# Reworking a minibinder against an oyster leucine-rich repeat protein

A phenylalanine sat on a loop of the target, between the two structural elements that the starting binder laid against it. The target was a C10orf11-like leucine-rich repeat-containing protein from oysters (Ostreidae), possibly a single domain of it, and the binder had 63 residues. Nothing was tested at the bench: all structures and binding effects here were model predictions.

Target sequence: MKTLAGFGQYSRRARYEGGDLRFLLDFPQLTCLVLDHNSIESHVKIAAAPNLQTLWVNHNKIKNLGLFISTLCKSCPNLKYLSMMNNEAAPSYFNGGTYQQYADYRHFVIAHFPKLEMLDDKKIEDSERSEAKRIYGRKAIPRNVTATRSILESTKP

Starting binder: MIKRPLKLIIDDDKSIELWYVIEKDGKTKNTLLMRIDIDSDNFGEKLLEMKEIADEIDKEMKQ

Predicted starting complex, target first:
């Protein structure tokens, strides 16, 4: 059992070691978390937070998009709103990213969060979600798994 | 639909804030429930109090 007695060390560790968000185990009811300007890095540890719908991690030190999003989608599968602007992993016109890099970034994130409605203060359009599924659905199609299993997963009550 | 009204803000080694969020008629009101300075001498005791406040609200929301 983890207690809040160690939360202060987790907070300092997050700042100095690129992040430790395992304190979220102590706040299972939490729906909104704002962590802007906390020196969070891509390898941040995040405990399961299934009720979290809004996460802001703007102005952090996230460089590896794949690592961060992989961790986040496992821990926070029900996110509706994500903002990670001003991180190297989130290219845009304003930080020197090309249009293609920006589009690739959005499609990658969208593909990992089926309930996401807004990314970086910009609504996710149906066309973007369709394109994300086209790009990443092919890579994620399990050739060794029957269509029945895939259907069951998509219709799980 | 049950909305969970708790919001946590951790701001750049300054503080941890627990907020209660009320949505009514399309308007959102945020009420600060507790603020802890990260450098406070009794940080651990205050953090436990913050968790107890959050747990109490969660019990009320299950009603």
């Amino acid at each position: 059992m983890k207690t809040l007695a160690g939360f202060g060390q987790y907070s300092r560790r997050a700042r100095y070691e690129g992040g430790d968000l395992r304190f979220l185990l102590d706040f299972p009811q939490l729906t909104c978390l704002v962590l802007d300007h906390n020196s969070i890095e891509s390898h941040v540890k995040i405990a399961a937070a299934p009720n979290l719908q809004t996460l802001w991690v703007n102005h952090n030190k996230i460089k590896n998009l794949g690592l961060f999003i992989s961790t986040l989608c496992k821990s926070c599968p029900n996110l509706k709103y994500l903002s990670m602007m001003n991180n190297e992993a989130a290219p845009s016109y304003f930080n020197g990213g090309t249009y293609q890099q920006y589009a690739d970034y959005r499609h990658f994130v969208i593909a990992h969060f089926p309930k996401l409605e807004m990314l970086d203060d910009k609504k996710i359009e149906d066309s973007e979600r369709s394109e994300a599924k086209r790009i990443y659905g092919r890579k994620a199609i399990p050739r060794n798994v029957t269509a029945t299993r895939s259907i069951l997963e998509s219709t799980k009550p | 639909m049950i909305k969970r009204p708790l919001k946590l803000i951790i701001d750049d080694d300054k503080s941890i804030e627990l907020w209660y969020v009320i949505e009514k008629d399309g308007k959102t009101k945020n009420t600060l429930l507790m603020r802890i300075d990260i450098d406070s001498d009794n940080f651990g005791e205050k953090l436990l109090e913050m968790k107890e406040i959050a747990d109490e609200i969660d019990k009320e929301m299950k009603q």

That phenylalanine was the target's Phe27. The binder's first strand approached it from one side, pairing backbone to backbone with the target's Thr31, Cys32 and Val34, and the binder's helix covered it from the other. Each variant was built on the best design so far, the current lead, and compared with it.

Variant 1. I9F+M50Q changed the binder's Ile9, which rested on the target's Val34 from the first strand, and Met50, which met Phe27 from the helix. Predicted affinity fell, and no reliable bound structure emerged. A bulky ring may have fitted poorly at Val34, or a polar amide poorly at Phe27, but the two effects could not be separated.

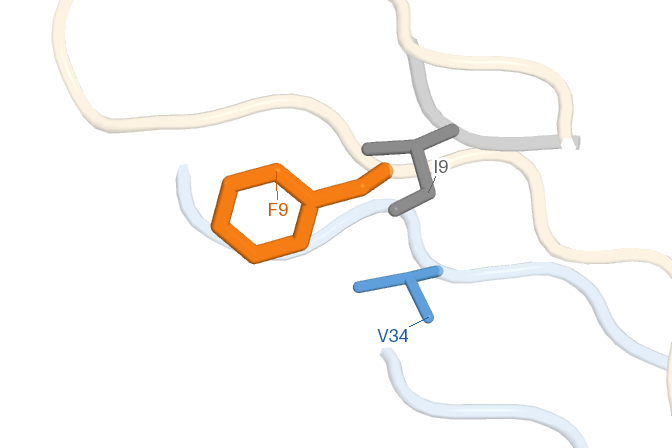
I9F beside the target's Val34, with the old side chain gray, the new one orange and target residues blue. The close-ups each come from a single predicted structure, whose polar contacts are dashed; the text counts only contacts that most of the models share.

Variant 2. I10E replaced a strand isoleucine that nestled against the target's Phe23 and Leu35 while its backbone hydrogen-bonded to Val34 and Asn38. The change was predicted to be damaging. The binder could not be placed with confidence, probably because burying a charge among greasy side chains is costly.

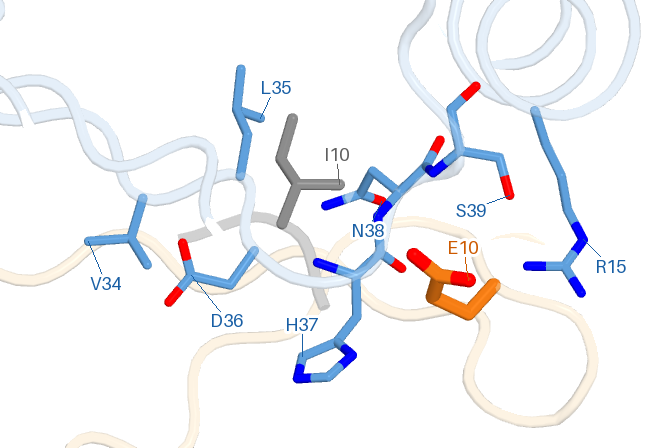
I10E overlaid on the lead's pose, near the target's Arg15, Val34, Leu35 and Asn38.

Variant 3. I10N put a neutral amide at the same position, where the binder's isoleucine met the target's Phe23 and Leu35. Computed binding went down, again without a dependable complex. Charge alone therefore seemed not to be the problem, and the spot probably needed a nonpolar side chain.

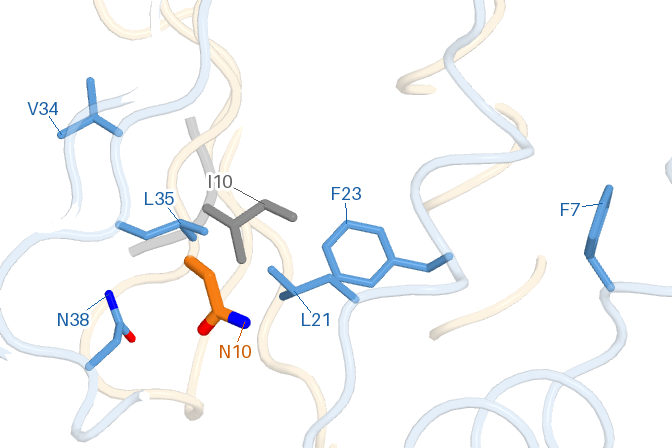
I10N among the target's Leu21, Phe23, Val34 and Leu35.

Variant 4. I10T+M50L altered two of the binder's hydrophobic contacts, Ile10 on the target's Phe23 and Leu35, and Met50 on Phe27. This variant was predicted to bind more weakly, and its placement was uncertain. Threonine is branched like isoleucine but smaller and more polar, which fitted the earlier pattern, although the leucine may also have contributed.

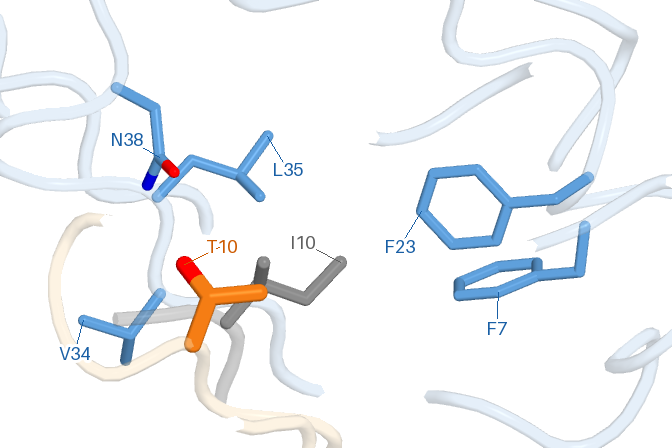
I10T overlaid on the lead's pose, with the target's Phe23, Val34 and Leu35.

Variant 5. L48E+M50E introduced two acids into the binder's helix, where Leu48 had only grazed the target's Leu4 and Met50 had leaned on Phe27. Predicted affinity was lower, with no trustworthy pose to inspect. Carboxylates make poor partners for a leucine or an aromatic face, so either change could have been responsible.

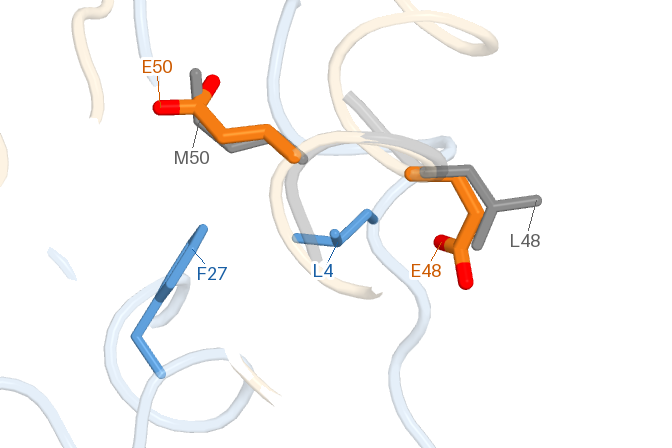
L48E+M50E overlaid on the lead's pose, by the target's Leu4 and Phe27.

Variant 6. K51R kept the positive charge of a helix lysine that lay against the target's Asp26. Computed binding dropped, and the model settled on no convincing arrangement. Arginine's broad, flat tip may have needed more room, but the contacts offered no clear explanation.

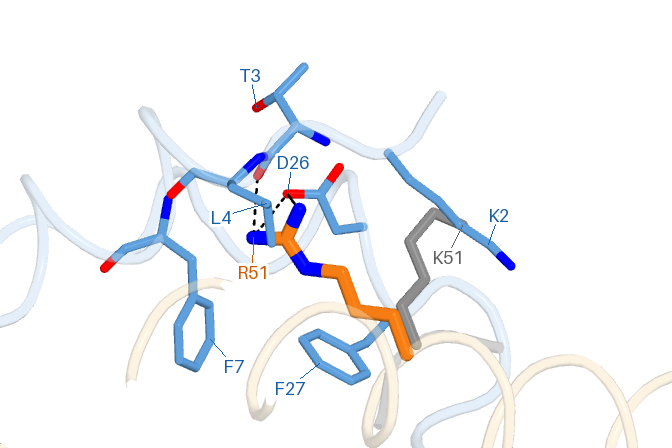
K51R with the target's Leu4, Asp26 and Phe27.

Variant 7. A54L+D55L placed two leucines farther along the binder's helix. Ala54 had touched the target's Phe27 and made a backbone hydrogen bond to Gln29, which Asp55 merely brushed. The pair was predicted to be damaging and left the binding mode unresolved. Leucine may have been too large for alanine's space, or a poor substitute for aspartate beside a polar residue.

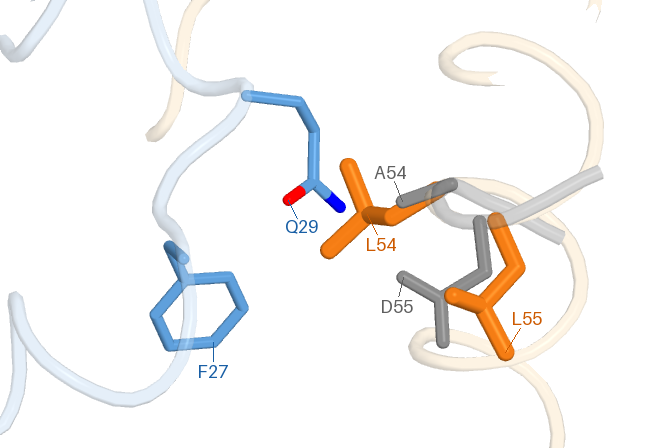
A54L+D55L next to the target's Phe27 and Gln29.

Variant 8. L8M+D37N changed the binder's Leu8, which reached from the first strand into the target's Phe23, Phe27, Leu30 and Leu33, and Asp37, a third-strand residue with no lasting target contact. Predicted affinity rose sharply, making this the current lead. Met8 kept all of leucine's partners, and Asn37 stayed clear of the target. The binder's Leu6 gained contact with Leu30, and its Lys51 with Phe27. Flexible methionine may have let the surfaces settle closer, though an indirect effect of Asn37 remained possible.

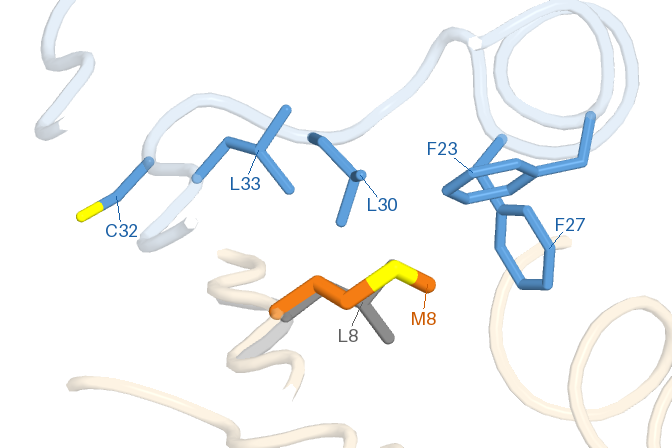
L8M among the target's Phe23, Phe27, Leu30 and Leu33.

Variant 9. I38R replaced a binder loop isoleucine that lay against the target's Arg12. It was predicted to bind more weakly than the current lead. Arg38 made a backbone hydrogen bond with the target's Arg15, but the binder shifted, its Asp39 losing a salt bridge to Arg12 and its Asp55 a hydrogen bond to Gln29. Extra positive charge probably suited this arginine-rich stretch poorly.

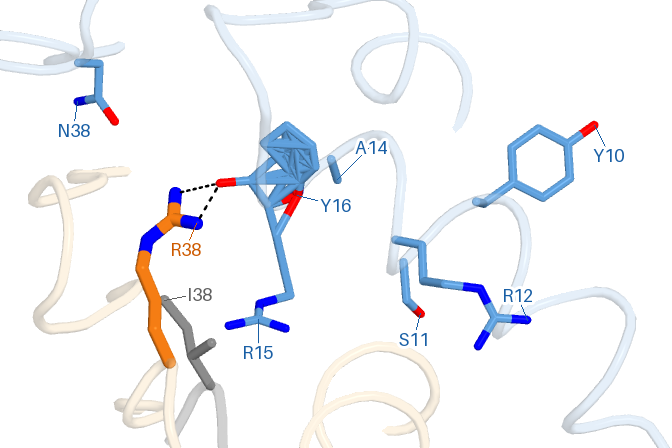
I38R near the target's Arg12, Arg15 and Tyr16.

Variant 10. L6A+L48V shortened two binder leucines. Leu6 touched the target's Gln29 and Leu30 and paired with the backbone of Thr31 and Cys32, while Leu48 skimmed Met1 and Lys2. Computed binding went down. Ala6 kept the same partners, but Val48 made no consistent contact. The binder's Ile38 and Asp39 let go of Arg12, and Ala54 lost its hydrogen bond to Gln29, suggesting that the smaller side chains loosened the overall fit.

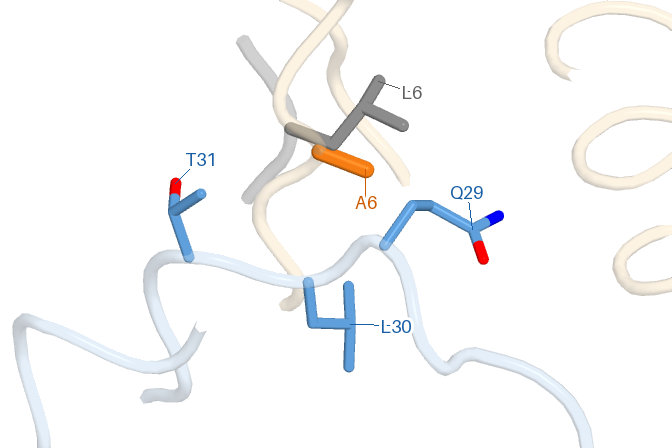
L6A beside the target's Gln29, Leu30 and Thr31.

Variant 11. I10A+F43V trimmed the binder's Ile10, on the target's Phe23 and Leu35, along with the helix residue Phe43, on Phe7. Predicted affinity fell steeply, and no credible complex formed in the model. Both changes removed hydrophobic bulk and probably left gaps, though neither could be blamed alone.

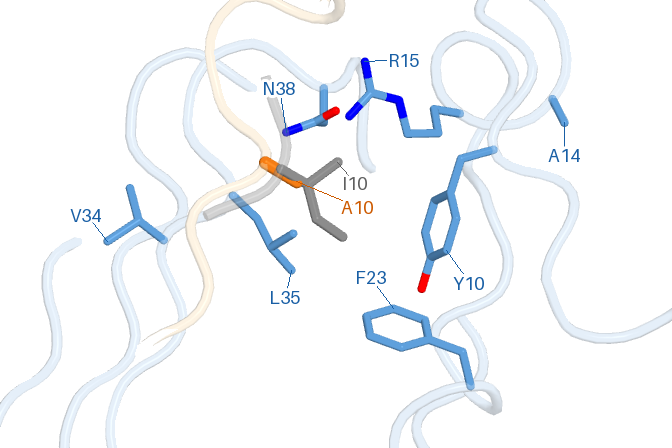
I10A with the target's Phe23, Val34 and Leu35.

Variant 12. L6E+L48Y put an acid at the binder's Leu6, which contacted the target's Gln29 and Leu30, and a ring at Leu48, which hardly reached Met1 and Lys2. The combination was predicted to be severely damaging, with no well-defined pose. A charge beside Leu30 may have disturbed the strand pairing, or tyrosine may have crowded the target's N-terminus.

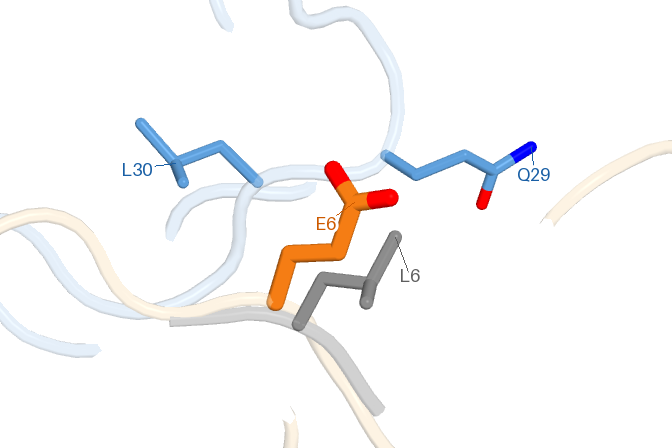
L6E beside the target's Gln29 and Leu30.

Variant 13. D39E lengthened the binder loop aspartate that formed a salt bridge with the target's Arg12. The change was predicted to be advantageous and gave a new current lead. Glu39 itself held no steady target contact. The binder shifted, taking Ile38 off Arg12, while its Asp12 and Ile16 gained contact with the target's Tyr16 and Asp12 made a backbone hydrogen bond to Asn38. The new seating apparently outweighed the lost salt bridge.

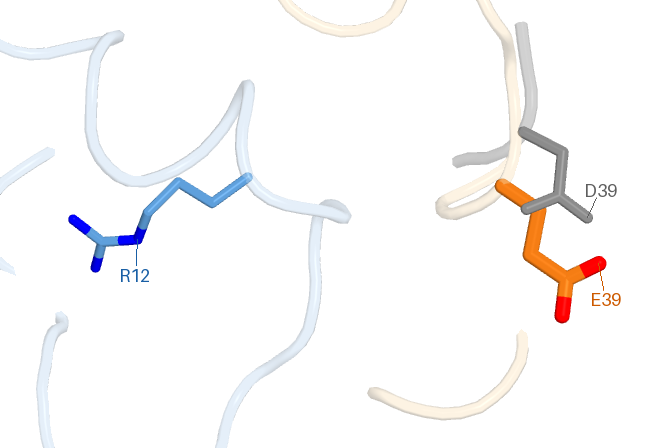
D39E and the target's Arg12.

Variant 14. P5S+D12S placed serines at both ends of the binder's first strand. Pro5 had only just reached the target's Thr31, and Asp12, in the following loop, touched Tyr16 and Asn38, with a backbone hydrogen bond to the latter. Predicted affinity was higher, and this became the current lead. Ser5 settled onto Thr31, while Ser12 kept aspartate's contacts and added a hydrogen bond to Asn38. The binder's Ile10 also reached Leu33, and its Leu48 reached Thr3. Either proline's removal or the new bond could have improved the strand's fit.

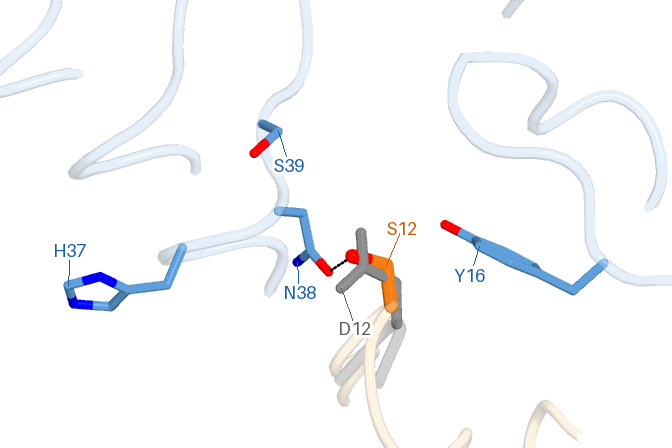
D12S with the target's Tyr16, His37 and Asn38.

Variant 15. I9V+I38R changed the binder's Ile9, on the target's Val34, and Ile38, which now rested on Tyr16. The variant was predicted to bind much more weakly. Val9 still met Val34, but Arg38 only grazed Arg15 and Tyr16. The binder's Ile10 lost Leu33, its Ser12 lost Tyr16, and its Phe43 lost Arg15. Arginine was the likelier cause, given its solo result in variant 9, though valine may have added to the loss.

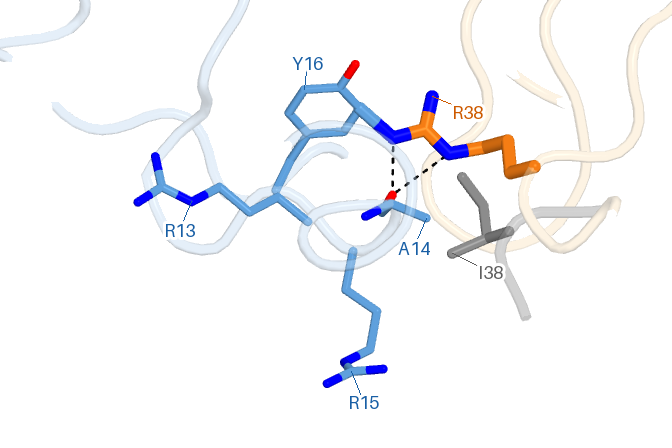
I38R near the target's Arg13, Arg15 and Tyr16.

Variant 16. M8L+L48E restored leucine at the binder's Met8, which by now touched the target's Leu24 as well as Phe23, Phe27, Leu30 and Leu33. It also put an acid at Leu48, which covered Lys2, Thr3 and Leu4. Computed binding went down sharply. Leu8 missed Leu24, and Glu48 kept only a glancing contact with Leu4. The binder shifted, its Ile16 and Phe43 meeting Phe7 while contacts with Tyr16, Leu30 and Leu33 were lost. This was consistent with methionine fitting better, but the glutamate could also have explained it.

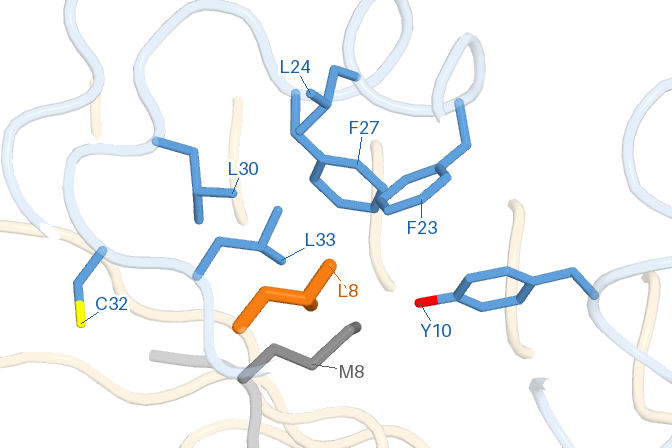
M8L among the target's Phe23, Leu24, Phe27, Leu30 and Leu33.

The best design overall was variant 14, carrying P5S+L8M+D12S+D37N+D39E. Its predicted affinity was far higher than the starting binder's, and its interface was modelled with confidence.

Final binder: MIKRSLKMIIDSDKSIELWYVIEKDGKTKNTLLMRINIESDNFGEKLLEMKEIADEIDKEMKQ

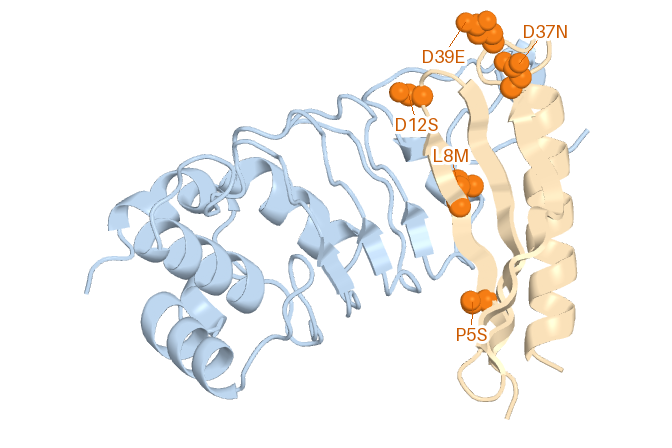
The final complex, with the target pale blue, the binder pale orange and the changed side chains as orange spheres.

The predictions favored a binder strand paired with the target's Thr31, Cys32 and Val34, presenting hydrophobic side chains at positions 6, 8 and 10. Methionine at 8 spanned the patch around Phe23 and Phe27. Isoleucine at 10 had the firmest support, since both polar replacements tried alone lowered predicted affinity. Serines at 5 and 12, introduced together, suited the strand's ends.

On the binder's helix, the favored design kept Phe43 against the target's Arg15 and Tyr16, Leu48 against its N-terminus, and Leu47, Met50, Lys51 and a small Ala54 around Phe27. In the preceding loop, the predictions preferred isoleucine at 38 and glutamate at 39, even without the salt bridge. They argued against polar residues at 10, arginine at 38 or 51 and, on the weaker evidence of paired changes, shrinking or charging the hydrophobic side chains that faced the target.